The target was a bacterial DUF86 domain-containing protein.

Target sequence: MVDENIILRKLSELEAYTSQIQDFRSISVDDYKNDWKSQRIIERTLQMMVESCVDIAGHIISDKKYRIPESYADAFIVLRENGIVDNKICRTMEQIAKFRNVIVHHYDRVDAEIVVGILRNRLKDFDKYKNAIVNWLKNNSHRHTQTTTDRSK

Starting nanobody, numbered sequentially rather than by an antibody scheme: EVQLVESGGGLVQPGGSLRLSCAASGFTFSIKVMGWFRQAPGQEREFVALITSSGSFIDYSDSAKGRFTISRDNAKNTVYLQMNSLKPEDTGVYFCAARKEAYIYSDEDEFDYWGQGTQVTVSS

Modelled complex:
């Protein structure tokens, strides 16, 4: 049985991070390069957003006893295998996991244009993932409720 | 608008090497990412490699890592794919692709411009 309260709390955290990072959506490449405080806030907040998405997947995978993922990206593949997210959302989240690895591991310096490009164009990807999880939770709960209702009819 | 023309394909024996080129023309100043995709007969087109216009970020598919090298010559508006240790599985049509935005997503529907493709055949 999936603990919906843990997942709902993680979704709320993701929503808060997404709201906070909106303050930086209009930052220019030059401003990003020249303001170390903005760089650290943006990079850390993006990292926390990705990690929240992975944590949600991990809770579902663990509670459902699905196959154990080999990486952050593979966690999203497990969700797709089990019908929780569609192919497009899965591919998007795999790319986001790849981006997070670049930020955290520092084995390639993060290009300011890449970060600004994500802020301008790709923040909606986190909303799409959140919505897919919310819809899955509703359908999972609706299936239990619908089974009970059908017998009551 | 932007045009992409690939060259350098051909027939090569397993273990051999090829260097593909993709020349960009038109409004090339707007391009932030260029990359290579390939399509084997009967398969979906798949990501091979990408490079940002600055060269600061490079990514490879799992099958390309360690064997292929992407590079860029901005003075010529050209990207290259050096393919070493070629295998029969590398056979297919190789496409150059480009995007105006700098984000590093590698799905084919994230790219705005496409070349006509160049054939690479690896056979004994």

All structures and binding outcomes here were predicted by a model, and none was measured in an experiment.

The first design changed Phe57 to Tyr in the binder's CDR2 and was predicted to strengthen binding. Both rings lay against the target's Val102 and Ile114, so the mutation preserved an aromatic contact with a hydrophobic patch. The added hydroxyl had no evident partner, leaving the gain unexplained. Tyr57 was carried forward.

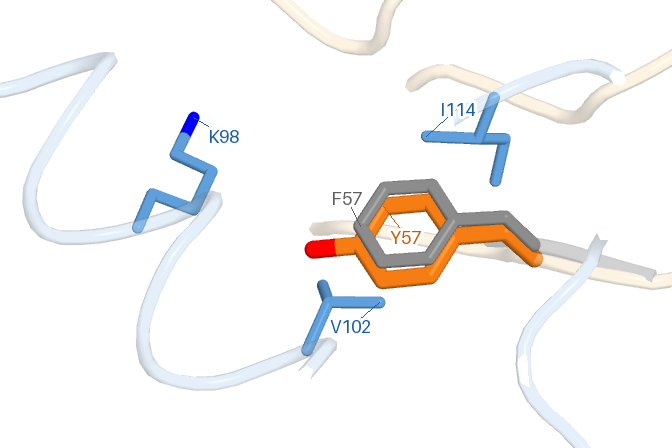
Phe57 to Tyr, with the old side chain in gray, the new one in orange and the target's Lys98, Val102 and Ile114 in blue. Dashes in these pictures mark polar contacts in a single prediction; the text counts only contacts that most of the models share.

Ser106 to Thr, in CDR3, left predicted binding about the same and was not kept. Threonine retained a hydroxyl and, like serine, hydrogen-bonded to the target's Gln95 through both backbone and side chain. Elsewhere, binder Lys32 lost its salt bridge to target Glu113, and binder Ser54 its hydrogen bond to target Asp111, at no apparent net cost.

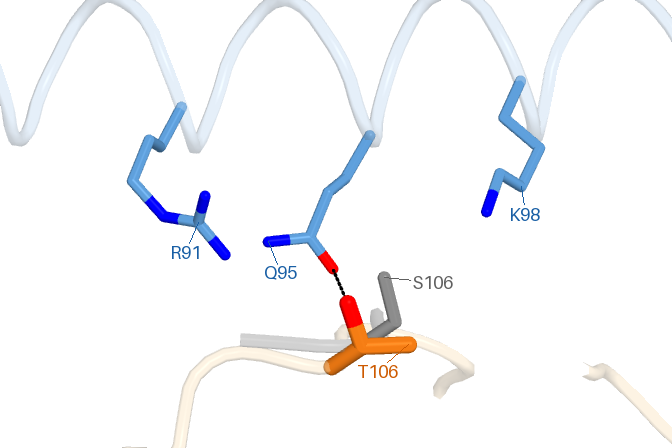
Ser106 to Thr beside the target's Arg91, Gln95 and Lys98.

Combining Tyr105 to Leu with Ser106 to Gly was predicted to weaken binding greatly, and both were dropped. Tyr105 had rested against the target's Gln95, Ile118 and Arg122 and hydrogen-bonded to its Asp125, while Ser106 had held Gln95. The mutant could not be placed reliably. Losing a ring and both hydroxyls while loosening the loop may have been responsible, but the two mutations could not be judged separately.

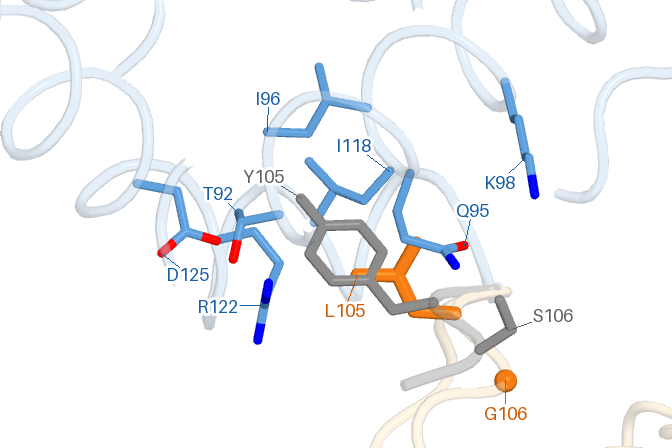
Tyr105 to Leu and Ser106 to Gly, with target residues including Gln95, Ile118, Arg122 and Asp125.

Ile104 to Pro together with Ser106 to Thr strengthened predicted binding, giving a new best design so far. Proline kept isoleucine's contacts with the target's Phe99 and Ile114 and also reached its Ile118, while Thr106 retained only the backbone hydrogen bond to target Gln95. The target's Glu113 traded a salt bridge with binder Lys32 for a hydrogen bond with binder Ser54. Since Thr106 alone had been neutral, proline was the likelier contributor, perhaps by stiffening CDR3 over this hydrophobic patch, though it was not tested alone.

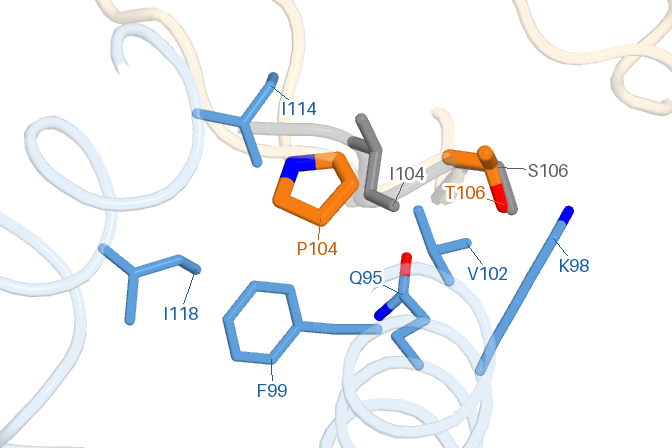
Ile104 to Pro and Ser106 to Thr near the target's Gln95, Phe99, Ile114 and Ile118.

Changing Ser53 to Arg in CDR2 made little difference to predicted binding, so serine stayed. Either side chain only grazed the target's Glu113. Although arginine offered a complementary charge, it formed no salt bridge in this model.

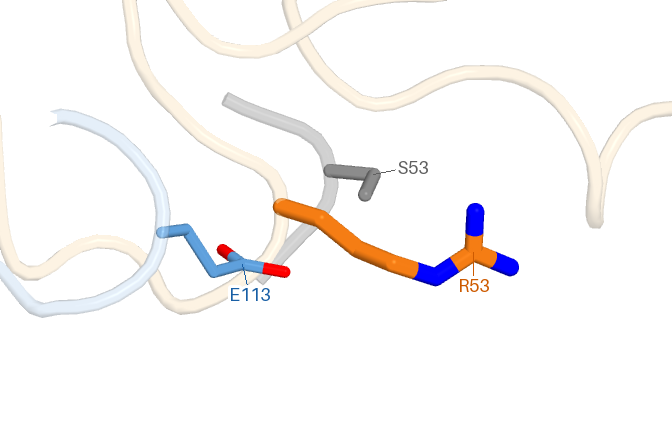
Ser53 to Arg next to the target's Glu113.

Pro104 to Tyr was predicted to weaken binding, and proline was retained. Tyrosine kept the contacts with the target's Phe99, Ile114 and Ile118, spread onto its Gln95, Lys98 and Val102, and hydrogen-bonded to the Gln95 backbone. The wider footprint did not account for the loss; possibly the loop shape imposed by proline mattered more than the extra surface.

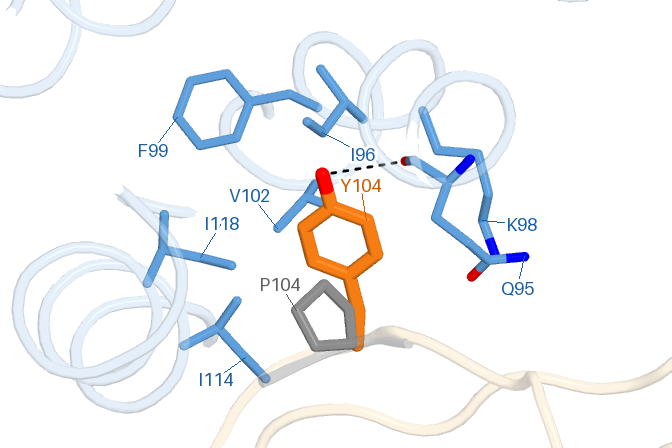
Pro104 to Tyr among the target's Gln95, Lys98, Phe99, Val102, Ile114 and Ile118.

With Asp107 to Gly in CDR3, predicted binding was essentially unchanged, and the mutation was set aside. Aspartate had leaned on the target's Arg91, formed a salt bridge with it and made a backbone hydrogen bond to target Gln95, which glycine merely brushed. Binder Asp109 and Glu110 also lost their salt bridges to target Lys88. These charge pairs therefore seemed to contribute little, as often happens where water competes for them.

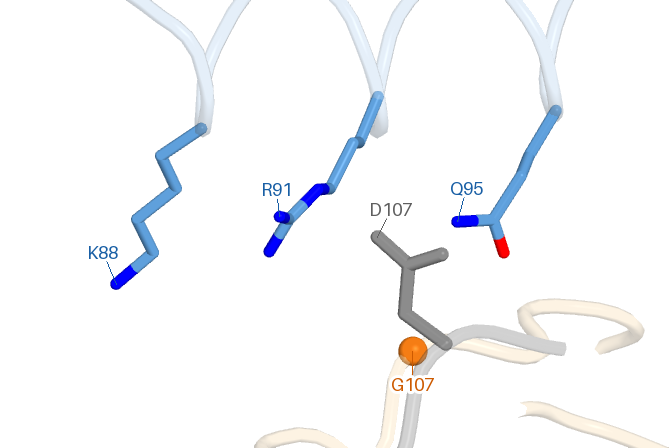
Asp107 to Gly with the target's Lys88, Arg91 and Gln95.

Tyr105 to Arg sharply weakened predicted binding and was rejected. The tyrosine had sat against the target's Gln95, Ile96 and Arg122 while hydrogen-bonding to its Asp125; with arginine, no dependable binding mode emerged. Arginine could in principle have paired with Asp125, but it probably replaced the ring poorly and brought a positive charge near Arg122.

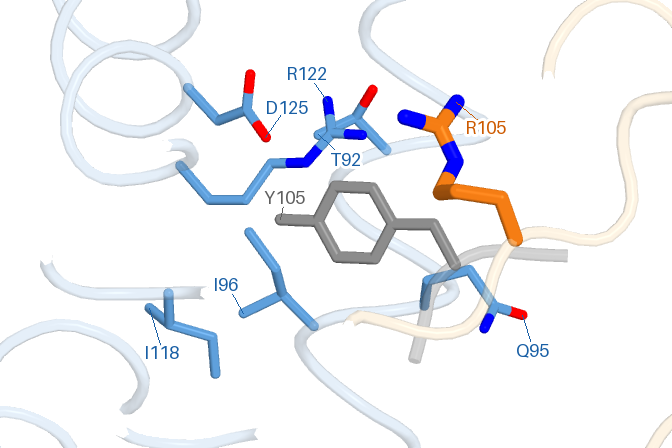
Tyr105 to Arg near the target's Gln95, Ile96, Arg122 and Asp125.

A design carrying Ala102 to Arg and Tyr103 to Trp, both in CDR3, was predicted to bind far more weakly and was discarded. Ala102 had touched the target's Glu113, and Tyr103 its Ile118, Asn121 and Arg122. The mutant's position on the target was uncertain. Both replacements were larger, so crowding against this helix was plausible, though neither could be singled out.

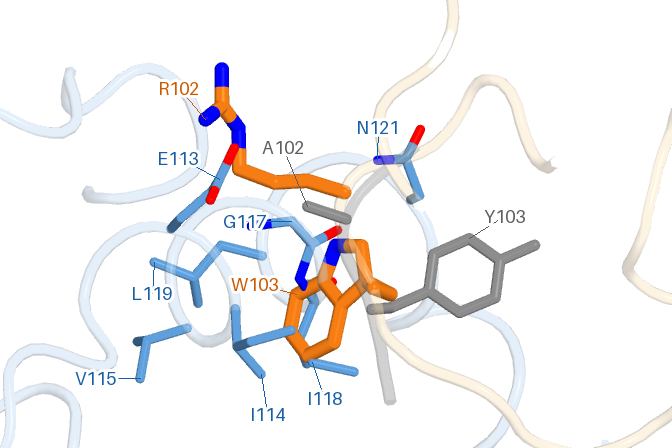
Ala102 to Arg and Tyr103 to Trp, laid onto the earlier design's pose, with the target's Glu113, Gly117, Ile118 and Asn121.

Making Ser54 to Thr, Ala102 to Arg, Asp107 to Tyr and Glu110 to Gly at once caused a large drop in predicted binding, and none was kept. On the target, Glu113 had engaged the first two positions, Arg91 and Gln95 the third, and Lys88 and Arg122 had formed salt bridges with the fourth. No trustworthy complex was obtained. Removing two acids opposite a basic surface may have hurt, as may Arg102, which was shared with the previous design but never isolated.

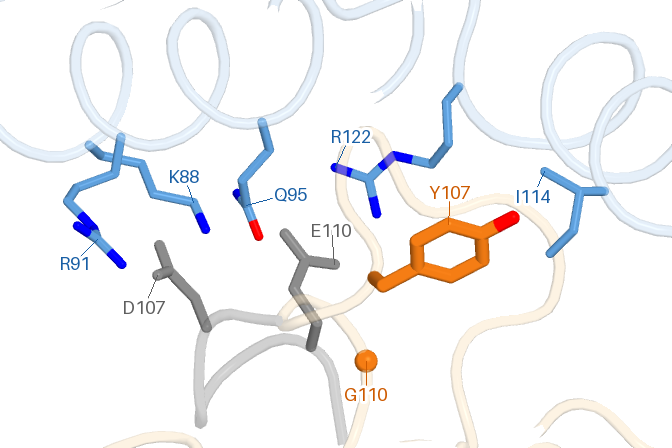
Asp107 to Tyr and Glu110 to Gly, laid onto the earlier design's pose, with the target's Lys88, Arg91, Gln95 and Arg122.

Ser53 to Lys, Pro104 to Leu, Tyr105 to Thr and Thr106 to Asn together were predicted to weaken binding severely and were abandoned. Ser53 had hardly met the target, but the three CDR3 residues had covered its Phe99, Ile114 and Ile118 and hydrogen-bonded to its Asp125 and Gln95. The new contacts could not be modelled reliably. Replacing this whole stretch of CDR3 probably removed both its shape and its main anchors.

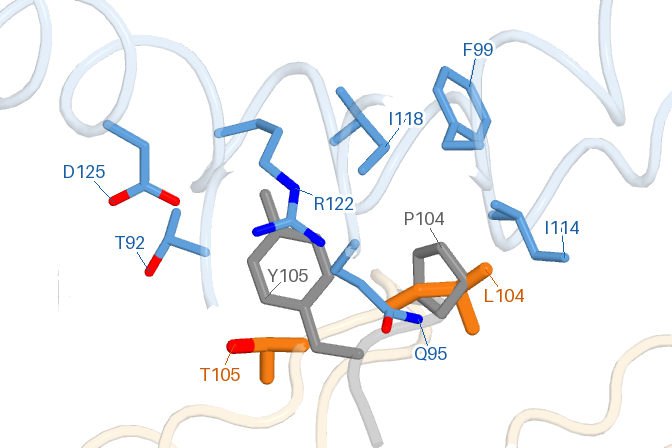
Pro104 to Leu and Tyr105 to Thr, with target residues including Gln95, Phe99, Ile118 and Asp125.

Tyr105 to Leu on its own greatly weakened predicted binding, so tyrosine remained. Leucine touched the target's Thr92 and Gln95 but gave up the contacts with its Ile96 and Arg122 and the hydrogen bond to its Asp125. Hydrophobicity alone was apparently insufficient at a site that suited a long, flat ring with a polar tip.

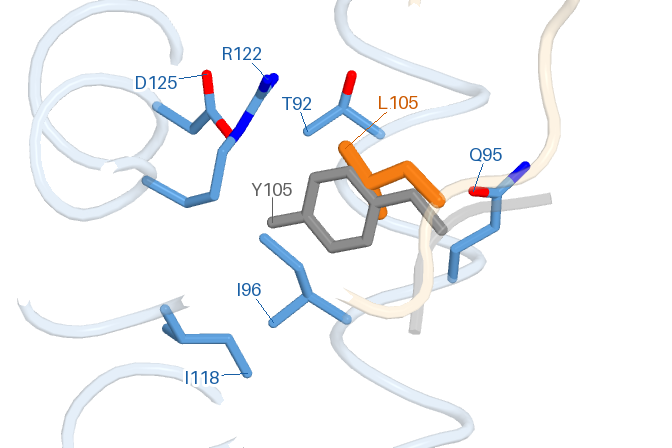
Tyr105 to Leu beside the target's Thr92, Gln95, Ile96, Arg122 and Asp125.

In CDR1, Phe29 to Ser was predicted to strengthen binding and became part of the best design so far. Neither residue made a consistent contact with the target, so the interface offered no direct explanation. An indirect effect on how the loops sat was possible.

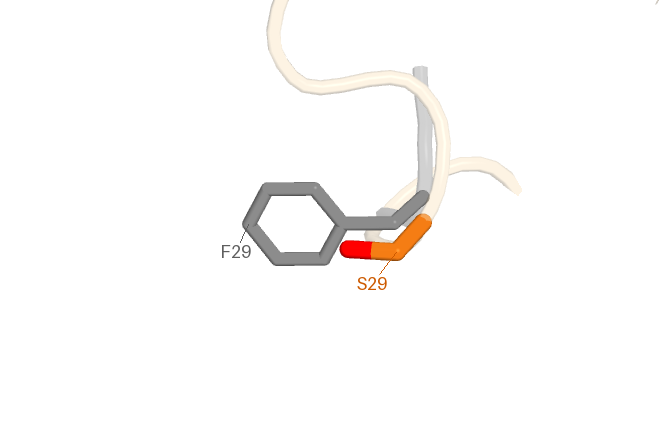
Phe29 to Ser, with no target residue close enough to be drawn.

Asp107 to Ser had no appreciable effect on predicted binding and was not adopted. Serine gave up salt bridges to the target's Lys88 and Arg91, kept the backbone hydrogen bond to its Gln95 and added one from the side chain. As with glycine, the result suggested that the charge at binder position 107 was dispensable.

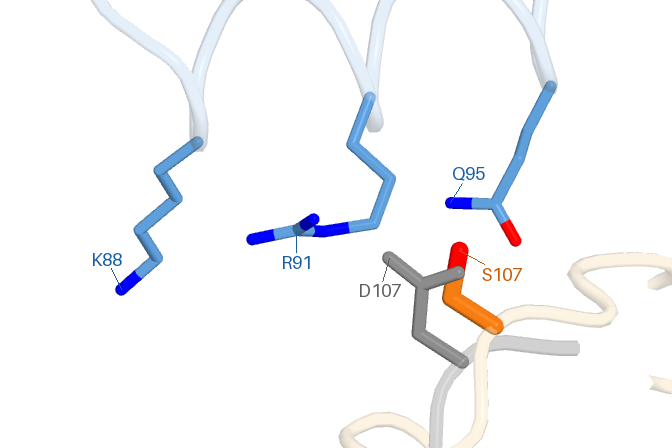
Asp107 to Ser near the target's Lys88, Arg91 and Gln95.

Tyr105 to Leu, now in the design containing Ser29, weakened predicted binding and was left out. Leucine reached the target's Gln95 and Arg122 but lost tyrosine's contacts with its Thr92, Ile96 and Asp125. Nearby hydrogen bonds shifted too: binder Glu101 gained one to target Asn121, and binder Tyr103 lost one to target Arg122. The penalty was milder than before, but leucine again seemed to fill the site incompletely.

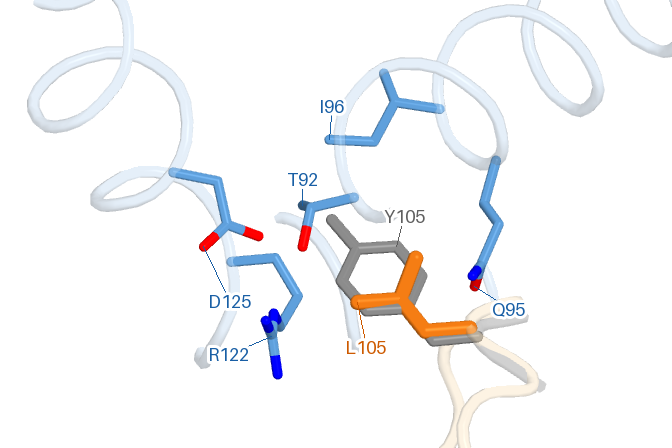
Tyr105 to Leu among the target's Thr92, Gln95, Ile96, Arg122 and Asp125.

Changing Tyr105 to Asp was predicted to weaken binding drastically, and the best design so far stood. Tyrosine had spanned the target's Thr92, Gln95, Ile96, Arg122 and Asp125, whereas the mutant had no convincing placement. A short carboxylate probably could not supply that packing and may have been repelled by Asp125.

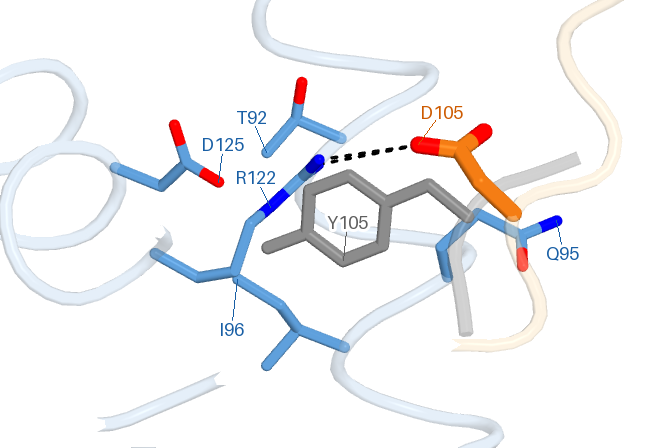
Tyr105 to Asp with the target's Thr92, Gln95, Ile96, Arg122 and Asp125.

Ser54 to Arg paired with Tyr103 to Thr gave weaker predicted binding, and neither was retained. Position 54 exchanged a hydrogen bond to target Glu113 for a positive charge close to target Lys33. Thr103 still touched target Arg122 but lost tyrosine's hydrogen bond to it and the contact with target Asn121. Binder Glu101 gained a salt bridge to Arg122, while binder Tyr105 lost its hold on the target's Thr92 and Asp125. Charge repulsion or the disturbance of Tyr105 could each have contributed.

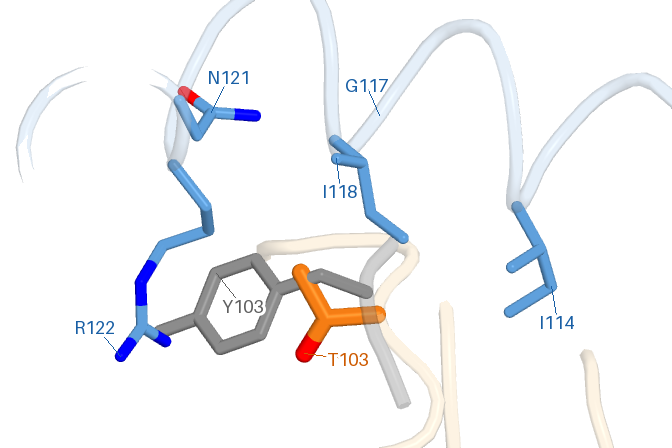
Tyr103 to Thr near the target's Ile114, Gly117, Ile118, Asn121 and Arg122.

Thr52 to Ser, Ser53 to Arg, Arg99 to Lys and Tyr103 to Asn together were predicted to strengthen binding, and all were kept. Position 52 swapped packing against target Ile114 for a hydrogen bond to target Asp111, and Arg53 now formed a salt bridge with target Glu113. Position 99 had no lasting target contact before or after, and Asn103 only skimmed the target's Ile114 and Arg122, giving up tyrosine's grip on its Asn121 and Arg122. Binder Ser56 gained contact with target Arg109, and binder Tyr57 with target Phe99 and Val102. In CDR3, Pro104 left target Ile114 and Thr106 lost its hydrogen bonds to target Gln95. Closer engagement of CDR2 may have outweighed these losses, but no single mutation could be credited, particularly as Arg53 alone had earlier been neutral.

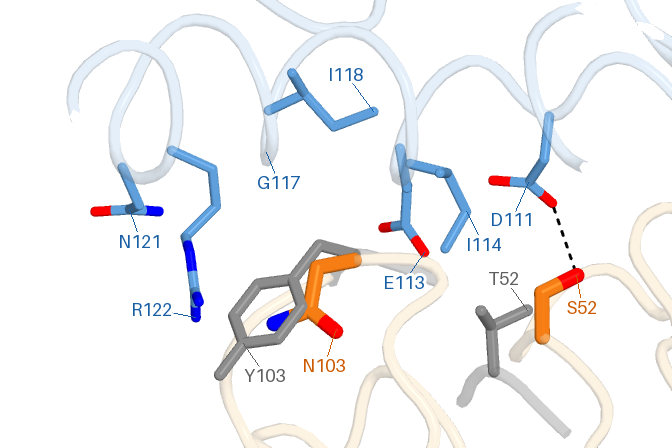
Thr52 to Ser and Tyr103 to Asn, with target residues including Asp111, Glu113, Ile114 and Arg122.

That design was the best overall, with a confidently modelled interface and far stronger predicted binding than the starting nanobody. It carried Phe29 to Ser, Thr52 to Ser, Ser53 to Arg, Phe57 to Tyr, Arg99 to Lys, Tyr103 to Asn, Ile104 to Pro and Ser106 to Thr.

Final sequence: EVQLVESGGGLVQPGGSLRLSCAASGFTSSIKVMGWFRQAPGQEREFVALISRSGSYIDYSDSAKGRFTISRDNAKNTVYLQMNSLKPEDTGVYFCAAKKEANPYTDEDEFDYWGQGTQVTVSS

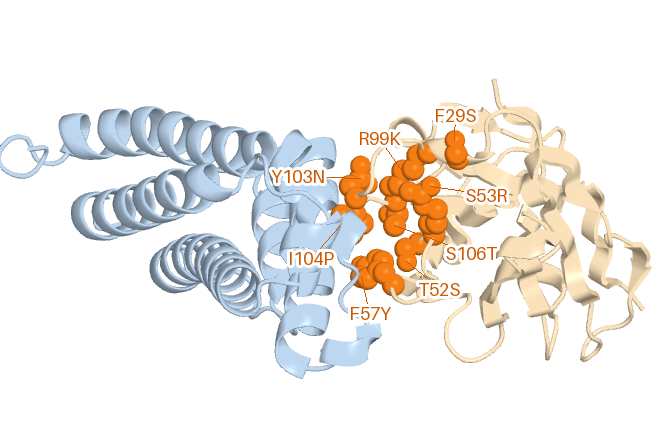
The whole final complex, with the target in pale blue, the binder in pale orange and side chains that differ from the start as orange spheres.

The predictions most clearly favored tyrosine at binder position 105, with its ring against the target's Thr92, Gln95, Ile96 and Arg122 and a hydrogen bond to its Asp125. Over the target's hydrophobic patch of Phe99, Val102, Ile114 and Ile118, they favored a compact proline at 104 and a tyrosine at 57. Around this core, the preferred binder offered small hydroxyl side chains at 52, 54 and 56 to target Asp111, arginine at 53 to target Glu113, and acids at 59, 101, 109 and 110 to the target's Lys98, Arg122 and Lys88. Position 106 accepted serine or threonine, 107 tolerated losing its charge, and 103 did not need a ring in the final combination.

The predictions argued against replacing Tyr105 or putting a bulky ring at 104. Less certainly, because these mutations came only in combinations, they also disfavored arginine at binder position 102, and at 54, where it approached the target's Lys33.